Engineer: The target is the protein TonB from Gammaproteobacteria: MNKSNLLVVSALFALSACSTVNQTVVTESLDLVGNKEAVEKYWVVERKVAPEYPLAAGKNGISGCVEFKLLIDGDGKPQNLTVIKSFPGSTFNKKAYEAMRKWQWTPAASNTQKQPVLTTIQLDFTTQKSVNHAEAYAACKI

The starting design is a 69-residue minibinder: MTEEELKVIEKAAKLYKEKILKSKGEDYDDWEPFVIKVSGGVFLNFFRDDKSYATFVPEEDLKKIAKEL

Computed backbone of the complex, before any changes:
């Protein structure tokens, strides 16, 4: 009495045992506003783009400043650039923003996780022929 | 700025103006310098008419210039 053995070919090699990894390496941002020395432990400026001095401000001897709050994202790019201080008025804001959005950071050696960081950056615009030196000093400490 | 910082910036502006203008093929001496201070150094912006050129001077280079005053 011959029992025929049924060969069951298991074609299970196509099961997706490959991990589908949702690589979300972006963590919550670390708030380092007011702790600029700590920022250097996470990010180093790789490229600084010069702001243009606004032509009318330069011709009229106007000094001032712009301070941004920003996120340095996981790619070292500036995000959410927000003016948190400026003087006088919005005189320097556009030229400061046009430069700042082109800045680039690279991770510091200790920042293997590419931790996003909140920080602030102030740009001080000065001219030797300033007609508003006292006001600019009072507002900007320049 | 302190008076000493201003002197360093003025010397840096003279040196970097010559360097920048030569590299751009400019031969005018009457370019007007402006300073934009940032953490770690300064930008020097040079204007004449409707042209401008800018360069960054790291704080370490400003310190070298200060030693030469």
């Amino acid at each position: 009495m011959n029992k025929s053995n049924l060969l069951v070919v298991s074609a299970l090699f196509a099961l997706s045992a490959c991990s589908t990894v949702n690589q979300t390496v972006v963590t919550e941002s670390l708030d380092l506003v007011g702790n600029k020395e700590a920022v250097e432990k996470y990010w180093v400026v790789e490229r600084k783009v010069a702001p243009e001095y606004p032509l009318a401000a330069g011709k009229n001897g106007i000094s001032g400043c712009v301070e941004f709050k920003l996120l340095i994202d996981g790619d070292g790019k500036p995000q959410n650039l927000t003016v948190i201080k400026s003087f006088p008025g919005s005189t320097f804001n556009k030229k400061a923003y046009e430069a700042m959005r082109k800045w680039q950071w690279t991770p510091a050696a200790s920042n293997t996780q590419k931790q996003p960081v909140l920080t602030t950056i102030q740009l001080d615009f000065t001219t030797q022929k300033s007609v508003n030196h006292a006001e600019a000093y009072a507002a900007c400490k320049i | 700025m302190t008076e000493e910082e201003l002197k360093v910036i003025e010397k840096a502006a003279k040196l970097y103006k010559e360097k920048i203008l030569k590299s751009k093929g400019e031969d005018y001496d009457d370019w007007e310098p402006f300073v934009i201070k940032v953490s770690g150094g300064v930008f020097l912006n040079f204007f004449r008419d409707d042209k401008s050129y800018a360069t960054f001077v790291p704080e370490e280079d400003l310190k070298k210039i200060a030693k030469e005053l």

Where do they meet?

Analyst: The binder's first strand pairs with the target strand carrying Asp124 and Thr126, while its second lies against the target's Lys48 to Pro51 loop and Trp103. Structures and changes in binding are all computed, not measured. Each candidate is compared with the baseline, the best design so far.

Engineer: The binder's Val35 makes backbone hydrogen bonds with the target's Thr126. Does phenylalanine in its place raise binding?

Analyst: It does, by a large predicted margin, and this becomes the baseline. Phe35 keeps the backbone pairing and rests against the target's Thr126 and Gln128. The ring probably covers surface that valine cannot reach.

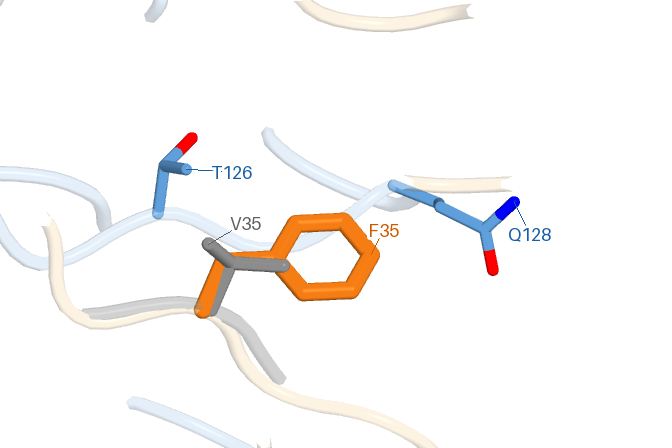
Phenylalanine (new, orange) in place of Val35 (old, gray), with the target's Thr126 and Gln128 in blue. These views use one predicted model apiece and draw its polar contacts as dashes; a bond that most other predictions lack is treated as absent in the text.

Engineer: The binder's Phe43, on its second strand, contacts the target's Lys48, Val49, Ala50, Pro51 and Trp103. Would methionine there tighten or loosen the grip?

Analyst: Loosen it greatly, the predictions say. No reliable bound arrangement emerges. Methionine is hydrophobic too, but its flexible chain probably cannot replace a broad, rigid ring.

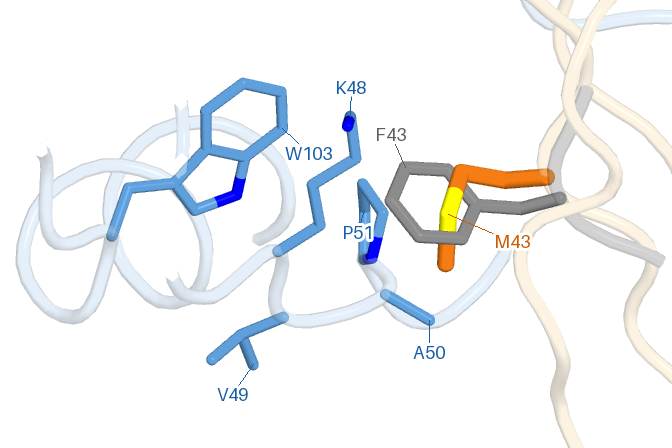
Methionine in place of Phe43, overlaid on the earlier pose, with target residues Lys48 to Pro51 and Trp103.

Engineer: Where does histidine in place of that same Phe43 land relative to the baseline?

Analyst: Far below it in predicted binding, again without a trustworthy pose. A ring alone seems insufficient, as histidine's is smaller and more polar.

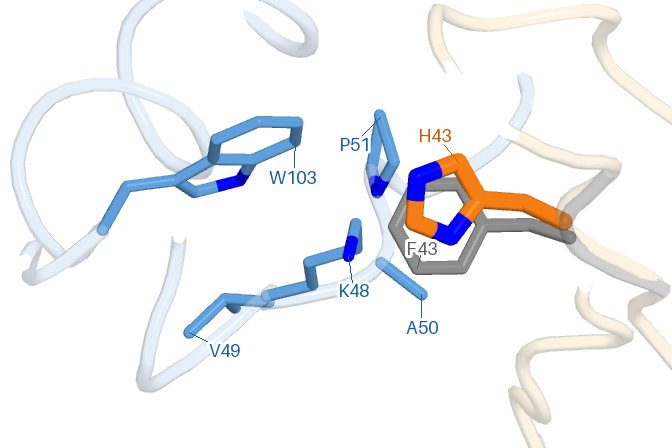
Histidine in place of Phe43, overlaid on the earlier pose, with target residues Lys48 to Pro51 and Trp103.

Engineer: The binder's Phe35 lies against the target's Thr126 and Gln128. Does leucine there bind more tightly?

Analyst: No, modelled binding is much weaker. Leu35 keeps the backbone pairing and touches Thr126, but both it and the binder's Glu10 lose contact with Gln128. Leucine probably lacks the reach and flat face.

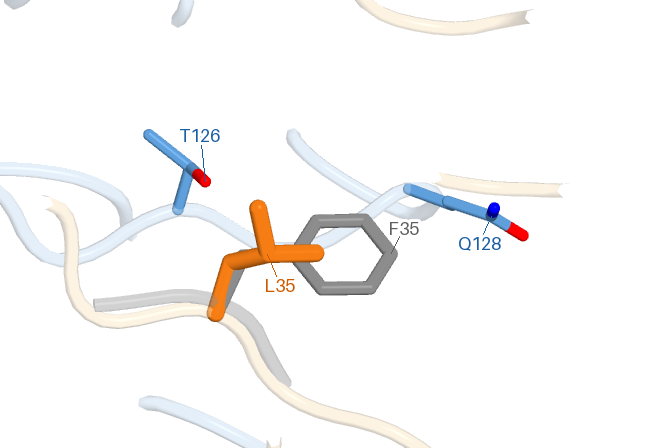
Leucine in place of Phe35, beside the target's Thr126 and Gln128.

Engineer: Will arginine in place of Phe35 let the binder engage more strongly?

Analyst: No, it is expected to engage far less strongly. Arg35 hydrogen-bonds to the target's Thr126 and the backbone of Thr127, but the packing on Gln128 goes, as does the salt bridge from the binder's Glu32 to the target's Lys129. The polar bonds apparently cannot repay those losses.

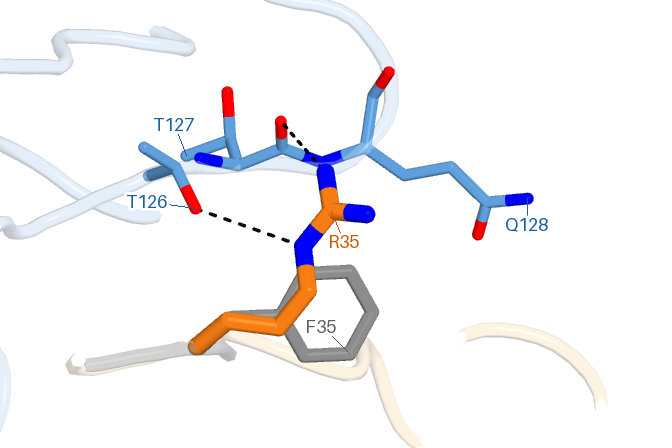
Arginine in place of Phe35, beside the target's Thr126, Thr127 and Gln128.

Engineer: The binder's Phe34, on the first strand, touches the target's Tyr53, Gly58 and Thr127. Does tyrosine there lose affinity?

Analyst: No, predicted affinity is preserved, and the baseline stands. Tyr34 meets the same residues, so the ring probably does the work while the hydroxyl adds little.

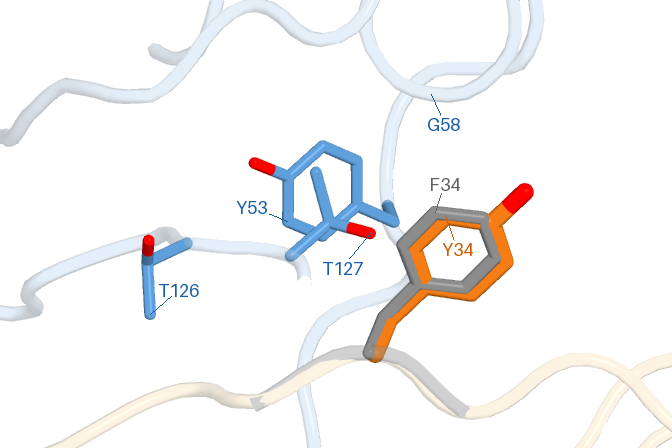
Tyrosine in place of Phe34, among the target's Tyr53, Gly58, Thr126 and Thr127.

Engineer: Farther along, the binder's Val38 sits against the target's Trp103 and Leu123. Does tyrosine in its place raise binding?

Analyst: It does in the predictions, and the swap joins the baseline. Tyr38 keeps those contacts and adds the target's Lys48. The larger ring probably fills spare room against the hydrocarbon part of that lysine.

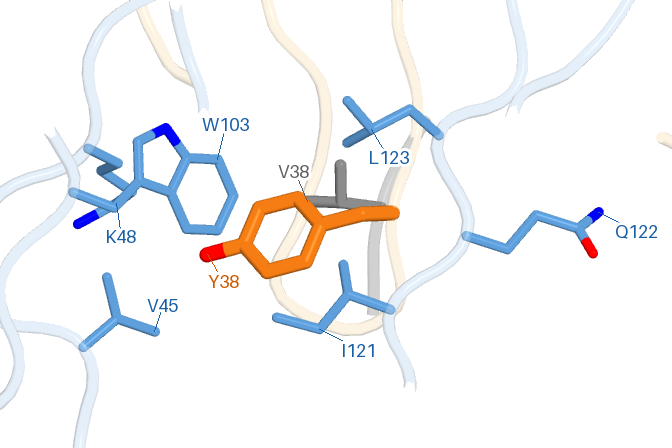
Tyrosine in place of Val38, near target residues including Lys48, Trp103 and Leu123.

Engineer: The binder's Ser39, in a loop, has no consistent target contact in this baseline. Would asparagine there tighten or loosen the grip?

Analyst: Neither, likely, as computed binding is level. Asn39 forms no lasting contact either. The binder's Tyr38 now touches the target's Ile121, without evident benefit, so serine stays.

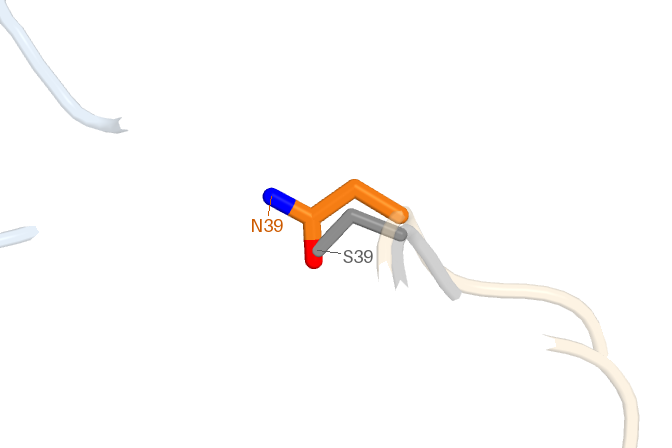
Asparagine in place of Ser39, with no target residue near enough to draw.

Engineer: Where does alanine land in place of the binder's Phe43, the ring against the target's Lys48 loop and Trp103?

Analyst: Far below the baseline, by prediction. Ala43 reaches only the target's Ala50, and new contacts from the binder's Asn45 to the target's Glu52 and Tyr53 do not compensate. Together with methionine and histidine, this suggests the patch needs a large, nonpolar ring.

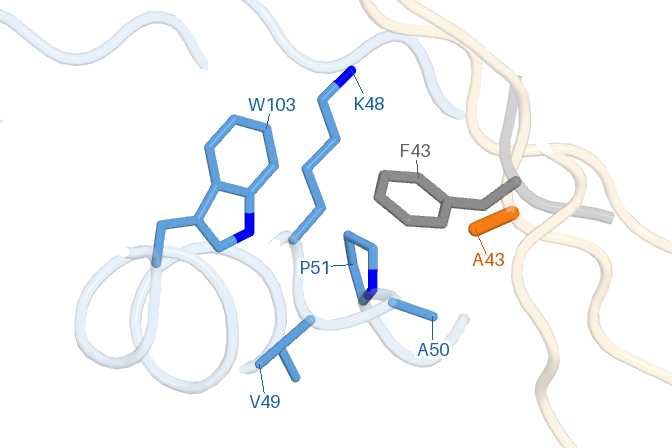
Alanine in place of Phe43, with target residues Lys48 to Pro51 and Trp103.

Engineer: The binder's Ala54, on its third strand, just grazes the target's Ala50. Does valine there bind more tightly?

Analyst: Yes, it is predicted to, and it enters the baseline. Val54 still only brushes Ala50, and the binder's Ile36 loses touch with the target's Tyr53, so the contacts do not explain the gain. Valine suits strands and may steady the binder's sheet.

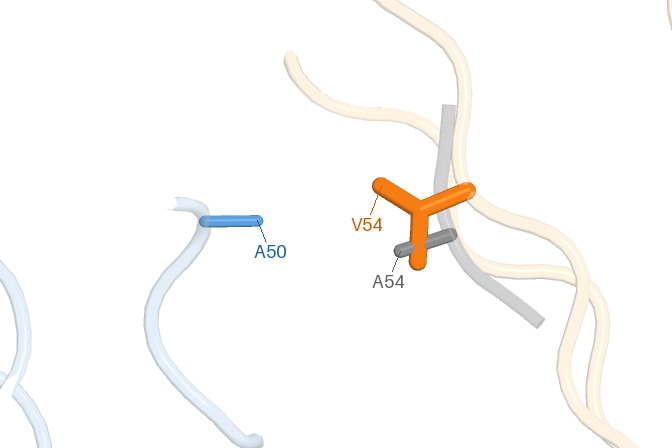
Valine in place of Ala54, beside the target's Ala50.

Engineer: The binder's Glu3, in its first helix, hardly meets the target's His133. Will leucine there engage more strongly?

Analyst: No, about as strongly in the model, so glutamate stays. Leu3 does settle against His133, but this contact may be too peripheral to matter.

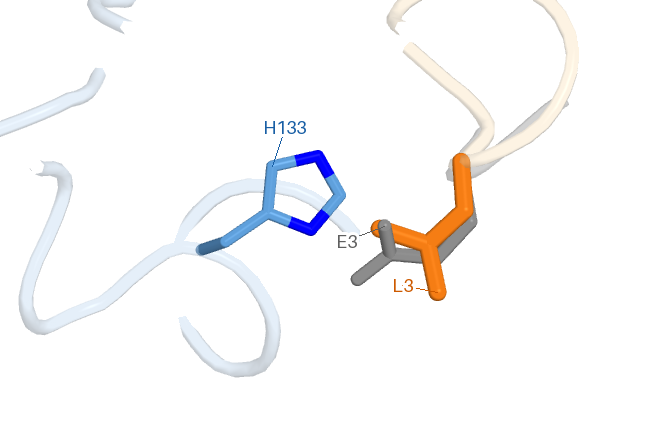
Leucine in place of Glu3, beside the target's His133.

Engineer: The binder's Pro33, on the first strand, leans on the target's Gln128. Does threonine there lose affinity?

Analyst: No, computed affinity holds, and the baseline is unchanged. Thr33 trades that packing for a backbone hydrogen bond to the target's Thr127, apparently an even exchange.

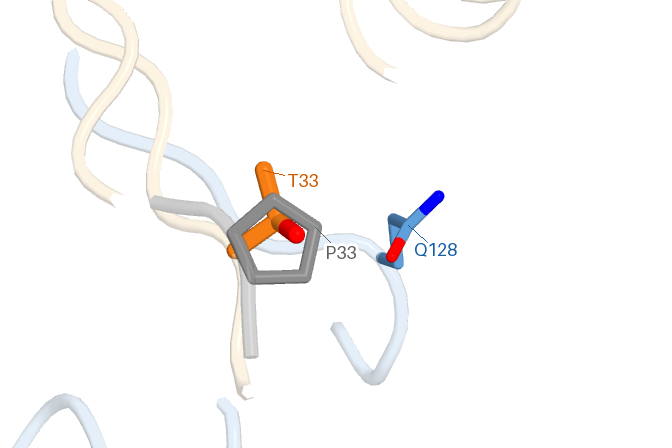
Threonine in place of Pro33, beside the target's Gln128.

Engineer: The binder's Phe35 now covers the target's Thr126, Thr127 and Gln128. Does leucine in its place raise binding on this newer baseline?

Analyst: It doesn't; predicted binding again falls sharply. Leu35 keeps only its pairing and packing with Thr126. Elsewhere, the binder's Thr2, Glu10 and Ile36 lose the target's Tyr137, Gln128 and Leu123, respectively. The ring may help seat the wider interface.

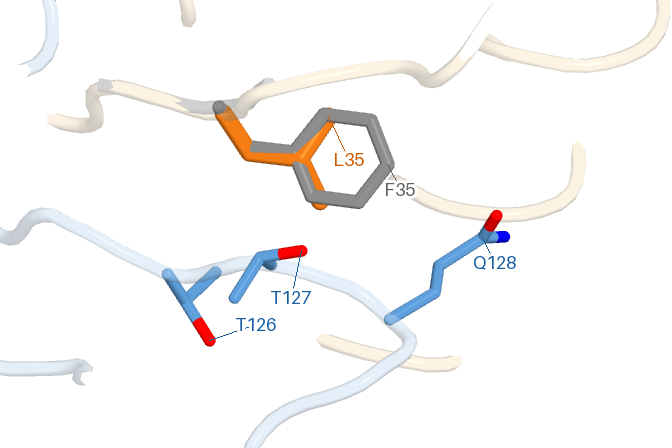
Leucine in place of Phe35, beside the target's Thr126, Thr127 and Gln128.

Engineer: Would aspartate in place of the binder's Glu3, which skims the target's His133, tighten or loosen the grip?

Analyst: Neither, according to the predictions, so it is not kept. Asp3 hydrogen-bonds to His133 but, like leucine, gains nothing, which fits a position of little influence.

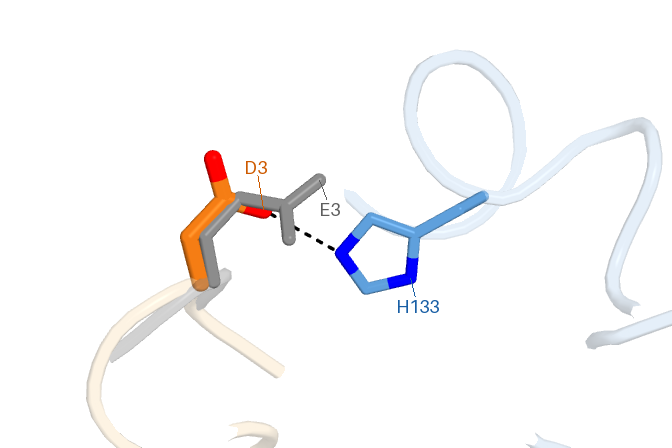
Aspartate in place of Glu3, beside the target's His133.

Engineer: The binder's Lys37, on the first strand, pairs backbone to backbone with the target's Asp124. Where does valine there land?

Analyst: Below the baseline in predicted binding. The pairing survives, and the binder's Ile36 regains the target's Tyr53, so the contacts leave the drop unexplained. Lysine's positive charge may suit the acidic Asp124, though no salt bridge appears.

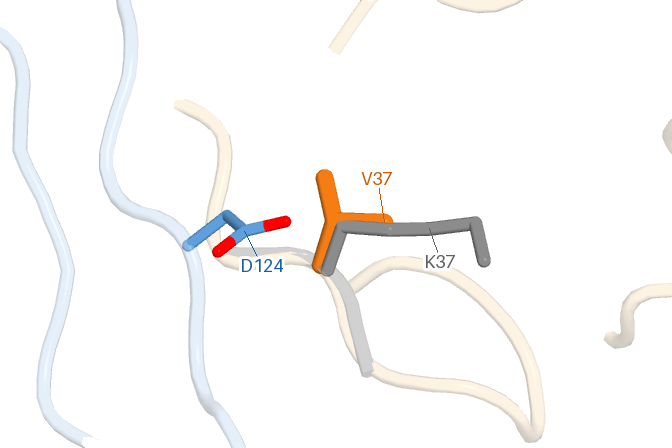
Valine in place of Lys37, beside the target's Asp124.

Engineer: Does leucine in place of that same Lys37 bind more tightly?

Analyst: No, modelled binding is weaker. Leu37 keeps the pairing and presses against Asp124, while some contacts elsewhere come and go. Like valine, it puts an uncharged, hydrophobic group beside an acid, plausibly a poorer match than lysine.

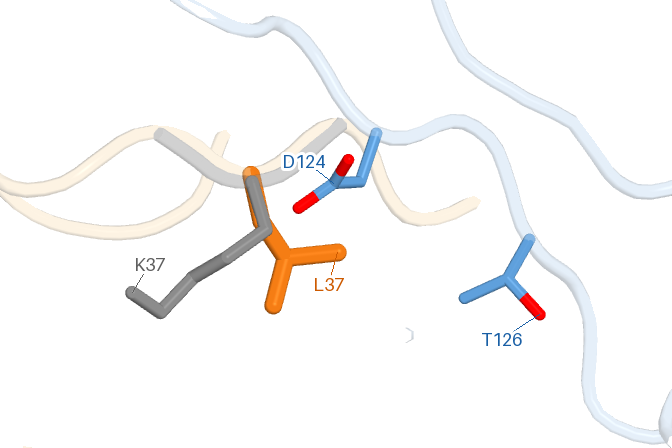
Leucine in place of Lys37, beside the target's Asp124 and Thr126.

Engineer: Which design comes out best?

Analyst: The one with phenylalanine in place of Val35, tyrosine in place of Val38 and valine in place of Ala54. It is predicted to bind far better than the start, with a confidently modelled interface: MTEEELKVIEKAAKLYKEKILKSKGEDYDDWEPFFIKYSGGVFLNFFRDDKSYVTFVPEEDLKKIAKEL

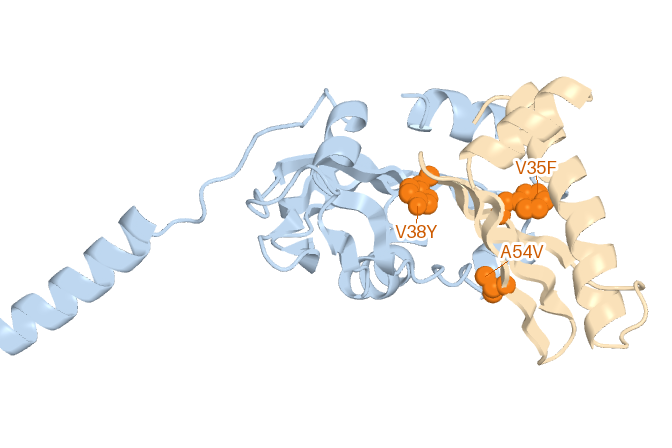
The final complex, with the target pale blue, the binder pale orange and the changed side chains as orange spheres.

Engineer: What does this target want from a binder?

Analyst: The predictions favor a strand whose positions 35 and 37 pair with the backbone of the target's Thr126 and Asp124, supported by aromatic side chains. On the binder, they favor phenylalanine at 43 against the target's Lys48 loop and Trp103, phenylalanine at 35 across the target's Thr126 to Gln128, and tyrosine at 38 by the target's Lys48 and Trp103. Position 34 accepts phenylalanine or tyrosine, lysine suits 37, and valine helps at 54 for unclear reasons. The swaps at 3, 33 and 39 make little difference. The predictions argue against smaller, more flexible or more polar replacements for the rings at 35 and 43, and against aliphatic side chains in place of the binder's Lys37.